The target was an HTH LytTR-type domain-containing protein from Methanobacteriaceae.

Target sequence: MKVNLFVSRDIEEPYADIHTNELTDNITKAMSILESDDSNDMLAVKKGSDIALLEFNDVYMFRVEDKQVKVYTENSEYLVKKPLYQVEESLTSDFVRISKTTIVNLKKVERVAPSLRGMMFIQLKNGLKDNISRKYLPDFKQALDL

Starting minibinder sequence: MEEALENLLFNMEFALELADKGADEKYLLEFGRQALSGAINGFREKHGYGDTEMVELIERVYRAYMVELRAKIKAHQ

This is the structural model for those sequences.
């Protein structure tokens, strides 16, 4: 497919015209990317009986506790009614899985240190912490560009 | 390989990579010290205090890594 780009200050609102003889999966994905300014930044969660919307940028950690996925922000916790692997599929590269039970927001990391038992742990800026398992350490390093 | 030694290796290799990225000297030296104490603590919790040869090996590996870590720290000063 040929793609032409025109940039001008005379354009008040960006637009795209796609001319095709059939709608392909790649074109559908491109349309979703171009339309998705706002909705990819939000996560629906539960606190008690209430439903709330969180911005992903406010999330510190996801952790499986008692077979439920908990979502932690700076000062609050919520539930997500999905298994952790489905949550992981919807996350940006700002998030990395550090164990079977835990995903962290890299923008919220304060430090990484050896634990008292010789494993590696991560501490978040709000004091939350958990261990990085050996299976996930390569992915964690790659996410830190190491 | 003994689990405690593997943990030490993972922690010390991570510290070396952070040193290559210019991480703070005080942080890196403390990271190394904690990696050693954690490895020894983890080993003793699992196996008790009777195997001094493995603890000595852990300490020797640690000292070798600390030579390299200090060299990398100095290279960024």
């Amino acid at each position: 497919m040929k793609v032409n780009l025109f940039v001008s200050r005379d354009i008040e609102e960006p637009y795209a015209d796609i001319h095709t003889n059939e709608l392909t999966d790649n074109i559908t994905k491109a349309m979703s990317i171009l339309e998705s300014d706002d909705s990819n930044d939000m996560l629906a969660v539960k606190k008690g009986s209430d439903i709330a919307l969180l911005e992903f940028n406010d999330v510190y950690m996801f952790r499986v506790e008692d077979k439920q996925v908990k979502v932690y922000t700076e000062n609050s916790e919520y539930l997500v009614k999905k298994p952790l692997y489905q949550v992981e599929e919807s996350l940006t590269s700002d998030f990395v899985r550090i164990s079977k039970t835990t995903i962290v927001n890299l923008k919220k990391v304060e430090r990484v240190a050896p634990s008292l038992r010789g494993m590696m742990f991560i501490q978040l800026k709000n004091g939350l912490k958990d261990n990085i398992s050996r299976k996930y350490l390569p992915d964690f390093k790659q996410a830190l560009d190491l | 390989m003994e689990e405690a030694l593997e943990n030490l290796l993972f922690n010390m290799e991570f510290a070396l990579e952070l040193a290559d990225k210019g991480a703070d000297e005080k942080y890196l030296l403390e990271f190394g010290r904690q990696a050693l104490s954690g490895a020894i603590n983890g080993f003793r919790e699992k196996h008790g205090y009777g195997d001094t040869e493995m603890v000595e090996l852990i300490e020797r590996v640690y000292r070798a890594y600390m030579v390299e870590l200090r060299a990398k720290i100095k290279a960024h000063q």

All structures and binding effects described here were predicted computationally, and none was measured.

## Trial 1: Position 6

In comparison to the starting design, the binder carrying E6R showed a large predicted loss of affinity. E6, on the binder's first helix, had rested against the target's R134 and formed a salt bridge with it. The variant could not be placed reliably on the target, probably because the swap turned an attractive charge pair into a repulsive one.

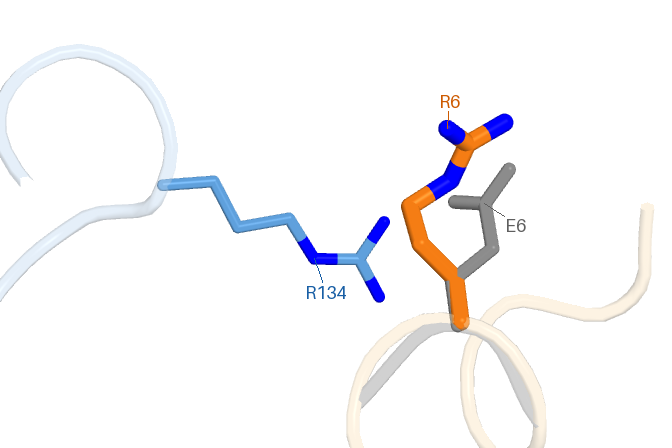
E6R laid onto the earlier design's pose near the target's R134, with the old side chain in gray, the new one in orange and the target in blue. In every panel, a dashed line is a polar contact in that particular model; the text goes by what most predictions agree on, which may be fewer bonds.

## Trial 2: Position 10

With F10D, the incumbent was outperformed as a predicted binder. F10, on the first helix, had lain against the target's R134 and L137. Aspartate kept the L137 contact and formed a salt bridge with R134, suggesting that this site favored a complementary charge over an aromatic ring. The gain came even though the binder's E3 lost its backbone hydrogen bond to R134 and E6 no longer nestled against that residue. F10D was carried forward.

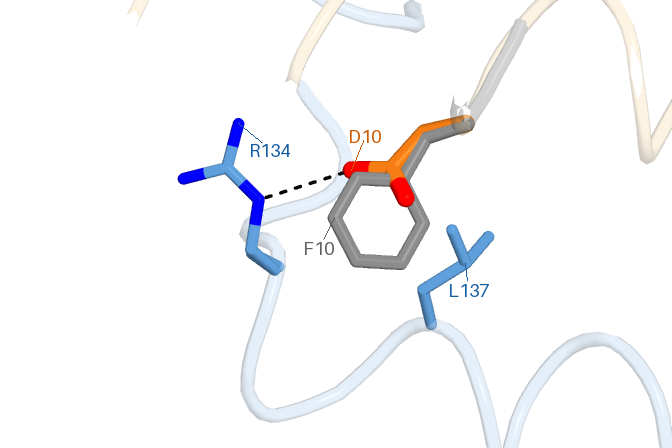
F10D beside the target's R134 and L137.

## Trial 3: Position 38

G38Y was predicted to be a major setback. G38, on the binder's second helix, had made a backbone-to-backbone hydrogen bond with the target's G118, and the tyrosine variant had no dependable binding geometry. Such a close approach of two main chains plausibly left little room for a side chain.

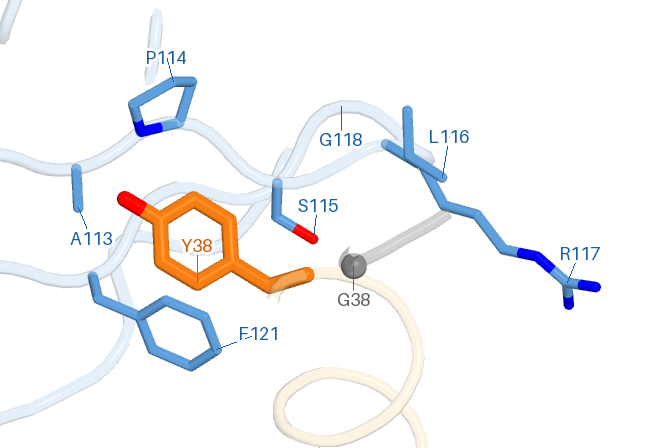
G38Y beside the target's A113 to G118 and F121.

## Trial 4: Positions 17 and 42

Relative to the incumbent, the binder carrying E17D/G42A showed a steep fall in predicted affinity. E17, on the first helix, had formed a salt bridge with the target's K141 and touched L146, while G42, on the second, had only grazed the target's L116 and R117. The complex could no longer be modelled with confidence. Either the shorter acid or the added methyl group could have been responsible.

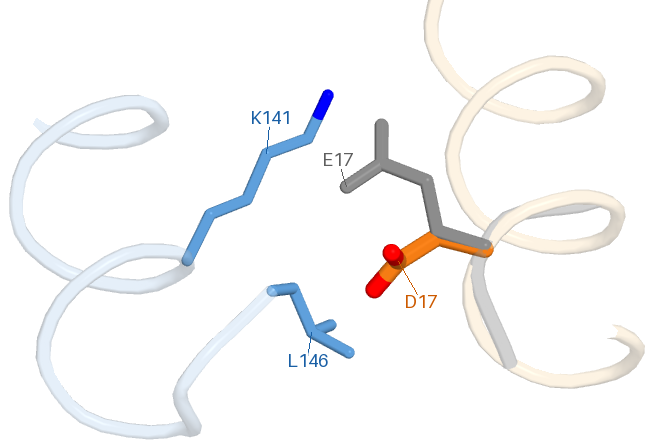
E17D laid onto the earlier design's pose near the target's K141 and L146.

## Trial 5: Positions 31 and 34

Against F31K/Q34E, the incumbent remained by far the better predicted binder. On the second helix, F31 had covered the target's V112, A113 and P114, and Q34 had also met P114. No trustworthy arrangement emerged for the variant. Charged side chains were probably ill suited to this nonpolar stretch, although the two swaps could not be judged separately.

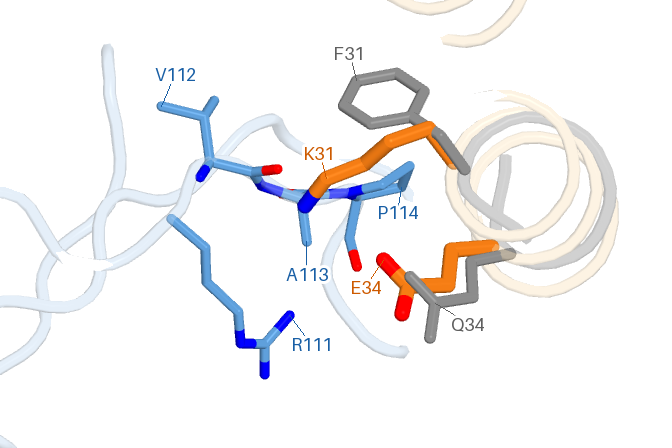
F31K/Q34E laid onto the earlier design's pose near the target's R111 to P114.

## Trial 6: Positions 3 and 38

E3R/G38K was likely a severe setback for binding. The binder's E3 had by now only brushed the target's R134, whereas G38 held the backbone hydrogen bond to the target's G118. The variant's position on the target was uncertain. Charge repulsion near R134 and crowding at position 38 were both plausible causes.

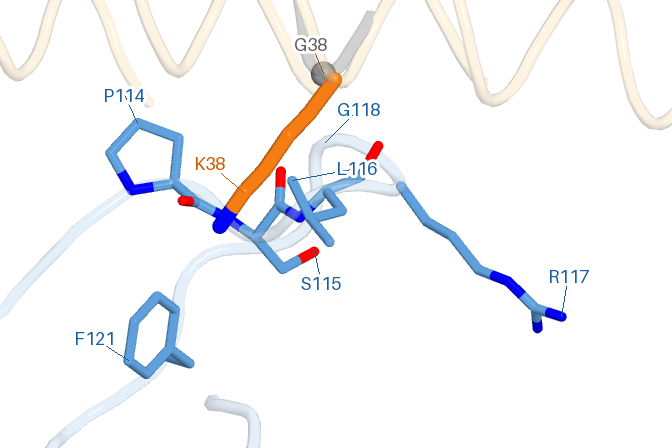
G38K laid onto the earlier design's pose near the target's P114 to G118 and F121.

## Trial 7: Positions 17 and 34

Compared with the incumbent, the binder carrying E17D/Q34L showed a gain in predicted affinity. D17 retained the salt bridge to the target's K141 and the contact with L146, though it no longer lay along the K141 side chain. L34 met the target's P114 as glutamine had, and its hydrocarbon side chain may have matched the proline ring better. Neither swap could be credited alone, but the tolerance of D17 here shifted suspicion for trial 4 toward G42A. Both swaps joined F10D in the incumbent.

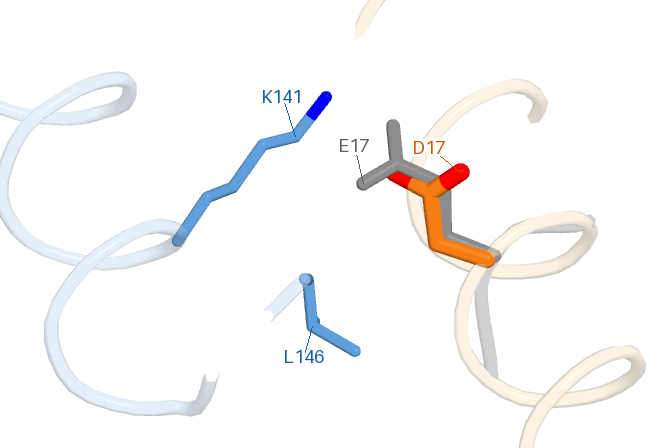
E17D beside the target's K141 and L146.

## Trial 8: Position 38

When G38Y was tried on this new background, the incumbent stayed the better predicted binder. Tyrosine lay against the target's P114, S115 and L116, and the binder's N7 gained contact with the target's M119. However, the backbone hydrogen bond from position 38 to G118 disappeared, and the binder's E45 no longer rested on the target's R117. The added contacts apparently did not repay these losses.

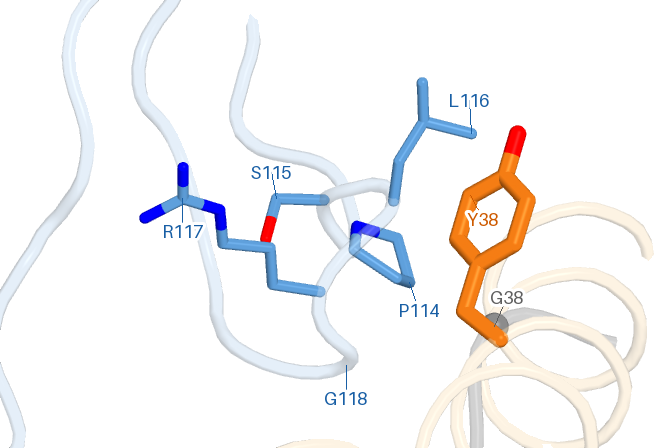
G38Y beside the target's P114 to G118.

## Trial 9: Position 31

F31M was a predicted setback. Whereas the binder's phenylalanine had spanned the target's V112, A113 and P114, methionine reached only P114. Nonpolar character alone therefore seemed insufficient, and the breadth of the aromatic ring probably mattered.

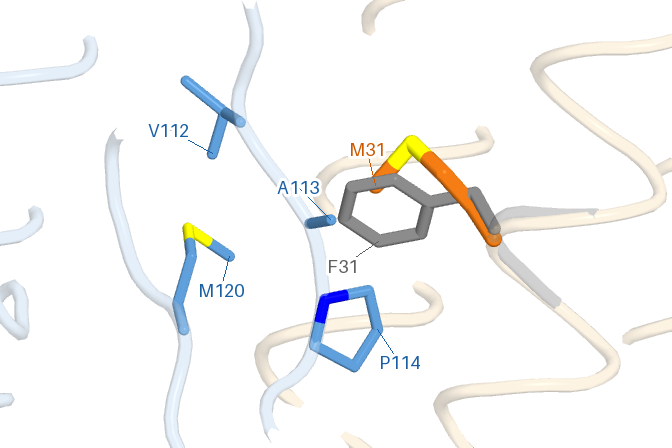
F31M beside the target's V112, A113, P114 and M120.

## Trial 10: Position 77

The binder carrying Q77R showed essentially no change in predicted affinity relative to the incumbent. Neither glutamine nor arginine at the binder's C-terminus made lasting contact with the target, consistent with a position outside the interface. The swap was not retained.

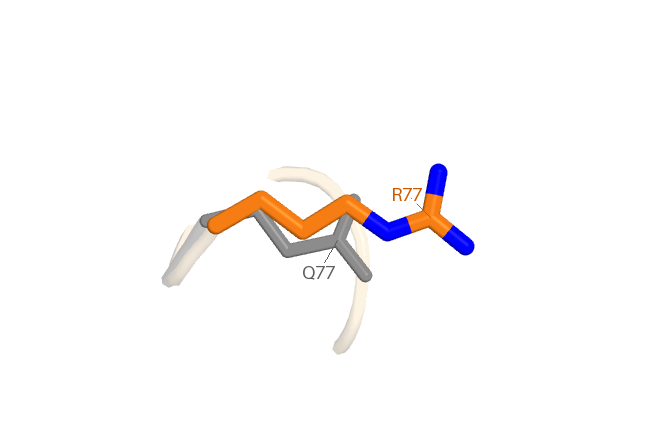
Q77R, with no target residue close enough to be drawn.

## Trial 11: Position 41

Set against N41Q, the incumbent was still expected to be the better binder. Asparagine and glutamine at this second-helix position both made only glancing contact with the target's L116, so the contacts did not explain the loss.

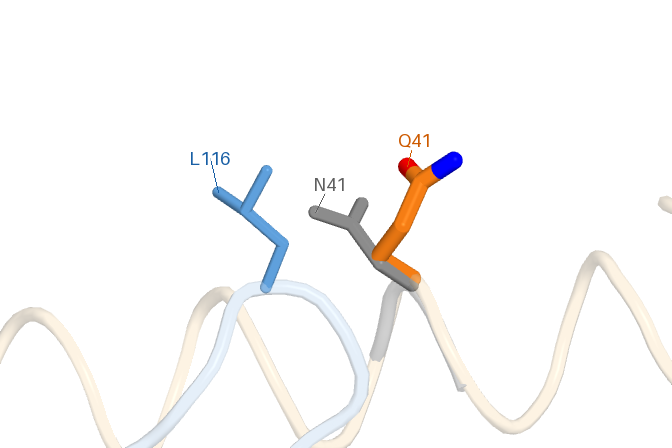
N41Q beside the target's L116.

## Trial 12: Position 31

F31D was likely a major setback for affinity. It replaced the binder's ring over the target's V112, A113 and P114 with a short, charged side chain, and no reliable complex was obtained. Aspartate had been favored at position 10, beside a target arginine, but here it would have faced a largely nonpolar surface.

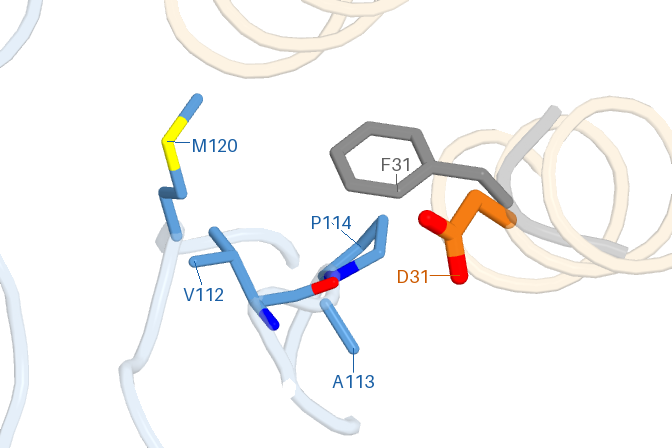
F31D laid onto the earlier design's pose near the target's V112, A113, P114 and M120.

## Trial 13: Positions 13 and 38

In comparison to the incumbent, the binder carrying E13D/G38Y showed a large loss of modelled affinity. On the first helix, the faint contact of E13 with the target's K141 vanished, and Y38 touched the target's L116 instead of bonding to G118. The binder also shifted on the target: its N7 lost contact with G118, N11 lost its hydrogen bond to the G118 backbone, and E45 no longer lay against R117. The disturbance thus involved both helices.

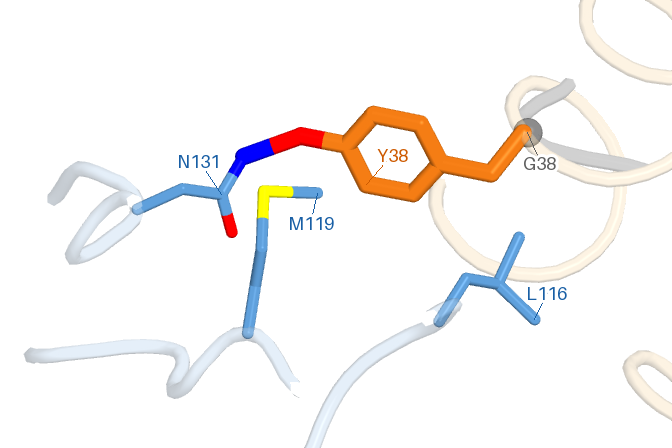
G38Y with the old binder laid onto the new pose, near the target's L116, M119 and N131.

## Trial 14: Positions 38 and 51

Faced with G38Y/D51N, the incumbent remained the better predicted binder by a wide margin. Y38 again traded the G118 hydrogen bond for contacts with the target's P114, S115 and L116. The binder's F31 gained contact with the target's M120, while E45 stopped leaning on R117. Binder position 51, in a loop, had no persistent target contact in either form, so the contacts left unexplained why the pair fared worse than G38Y alone.

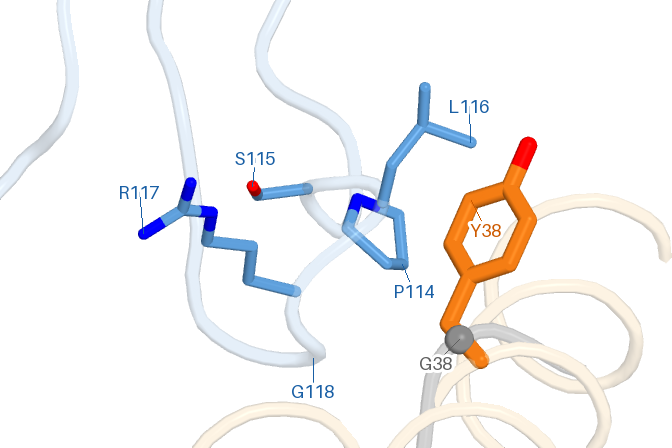
G38Y beside the target's P114 to G118.

## Trial 15: Position 45

E45S was predicted to be a severe setback. E45, on the second helix, had lain along the target's R117 and formed a salt bridge with it. Serine offered neither the reach nor the charge, and the variant could not be positioned with confidence. This pairing probably anchored one edge of the interface.

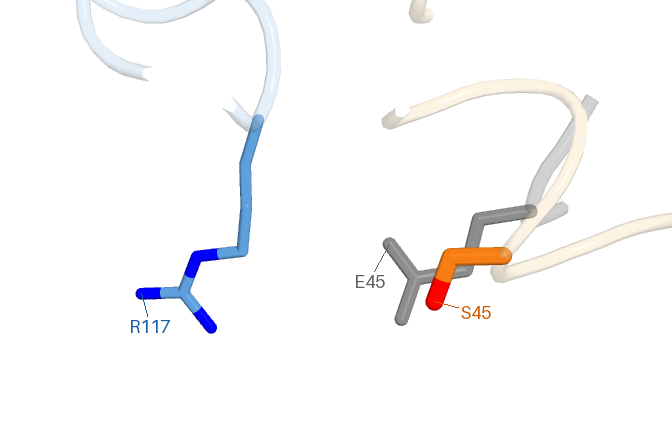
E45S beside the target's R117.

## Trial 16: Positions 38 and 41

Relative to the incumbent, the binder carrying G38Y/N41Q showed a loss of predicted affinity. Y38 lay over the target's P114, S115 and L116, and Q41 made fuller contact with L116 than asparagine had. Yet the binder's hydrogen bonds from positions 38 and 11 to the target's G118 were lost, along with the close fit of E45 against R117. More contact with L116 did not appear to compensate.

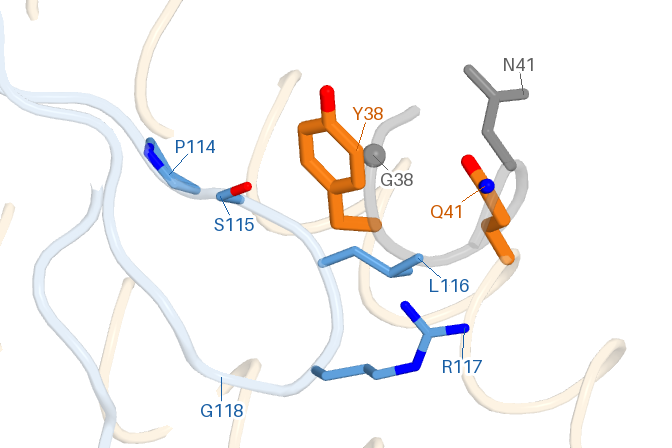
G38Y/N41Q beside the target's P114 to G118.

## Trial 17: Position 31

With F31Q as the challenger, the incumbent was expected to bind far better. The variant lacked the ring that had covered the target's V112, A113 and P114, and it yielded no credible placement. Since neutral glutamine fared as poorly as aspartate, charge was unlikely to be the whole problem; the site seemed to need a broad nonpolar face.

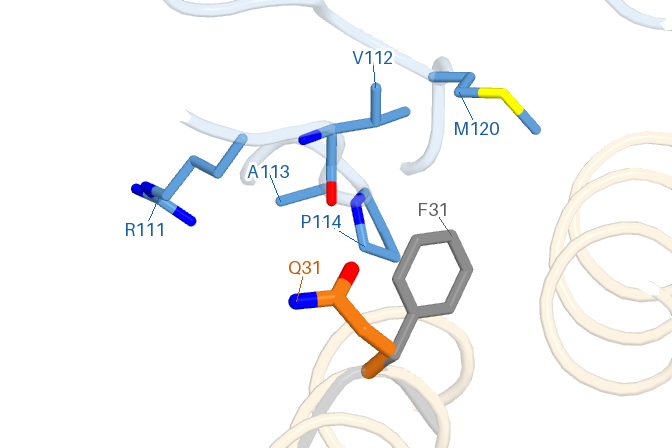
F31Q laid onto the earlier design's pose near the target's R111 to P114 and M120.

## Trial 18: Positions 38 and 42

G38Y/G42A was likely a large setback for binding. Y38 once more contacted the target's P114, S115 and L116 at the expense of the G118 hydrogen bond, and A42 lost glycine's light touch on L116 and R117. The binder's N7 parted from G118, and E45 lost its salt bridge as well as its close fit with R117. The loss exceeded that of G38Y alone in trial 8, suggesting that a methyl group at position 42 further hindered the approach to the target's loop.

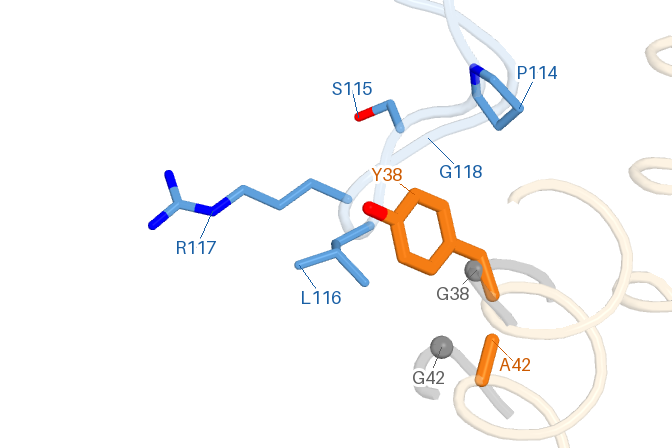
G38Y/G42A beside the target's P114 to G118.

## Trial 19: Position 38

Compared with the incumbent, the binder carrying G38A showed a sharp drop in predicted affinity. Alanine touched the target's L116, but the backbone hydrogen bond to G118 was lost, as were the binder's close contacts from A35 to P114 and from E45 to R117. Even a methyl group was therefore poorly tolerated, which pointed to a need for glycine itself.

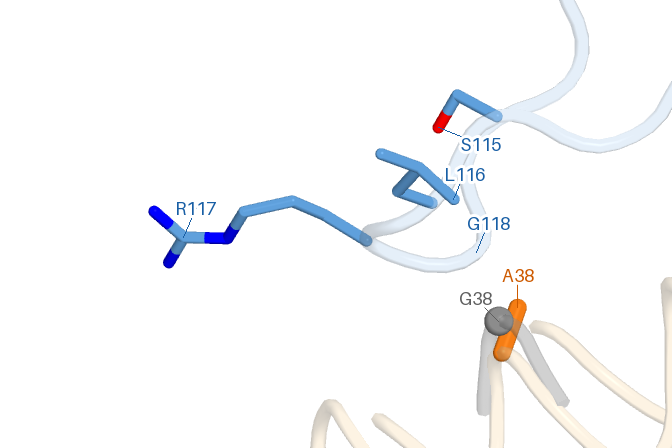
G38A beside the target's S115 to G118.

## The final design and the target's preferences

The best design was the incumbent established in trial 7, carrying F10D/E17D/Q34L. It was predicted to bind far better than the starting design, and its interface was modelled with confidence.

Final sequence: MEEALENLLDNMEFALDLADKGADEKYLLEFGRLALSGAINGFREKHGYGDTEMVELIERVYRAYMVELRAKIKAHQ

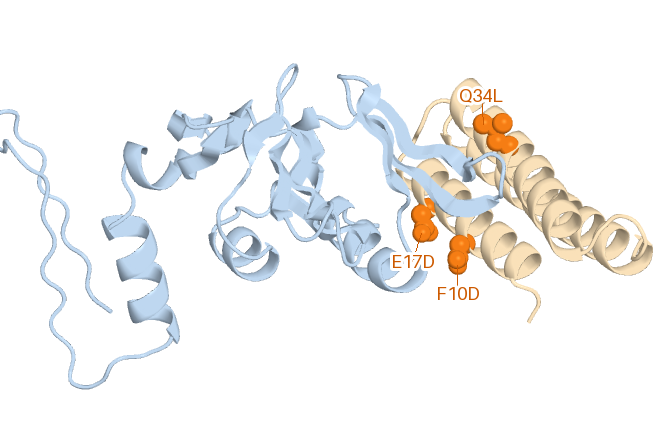
The final complex, with the target in pale blue, the binder in pale orange and the side chains of F10D/E17D/Q34L as orange spheres.

The predictions favored acidic binder residues opposite the target's basic side chains: E6 and D10 near R134, an acid at position 17 opposite K141, and E45 against R117. Single swaps supported this at positions 6, 10 and 45, whereas D17 was only ever tested in combination.

Nonpolar target surfaces were best met by nonpolar side chains. Phenylalanine was preferred at binder position 31, over the target's V112 to P114, and L34 and A35 also met P114. The binder's F14 lay among the target's V112, M120, F140, K141, L144 and L146, with L18 also against L146. Hydrogen bonds ran from the binder's N7 to R134, and from N11, K21 and Y27 to the target backbone at G118, D145 and V112, respectively. F14, L18, A35 and these hydrogen-bonding residues were never varied, so their importance was inferred from the modelled structure alone.

Finally, the predictions favored a close backbone approach to the target's G118, with glycine at binder position 38 and, less certainly, at 42. They argued against any of the side chains tried at 38, a polar or less broad residue at 31, a positive charge at 6, glutamine at 41, and removal of the acid at 45.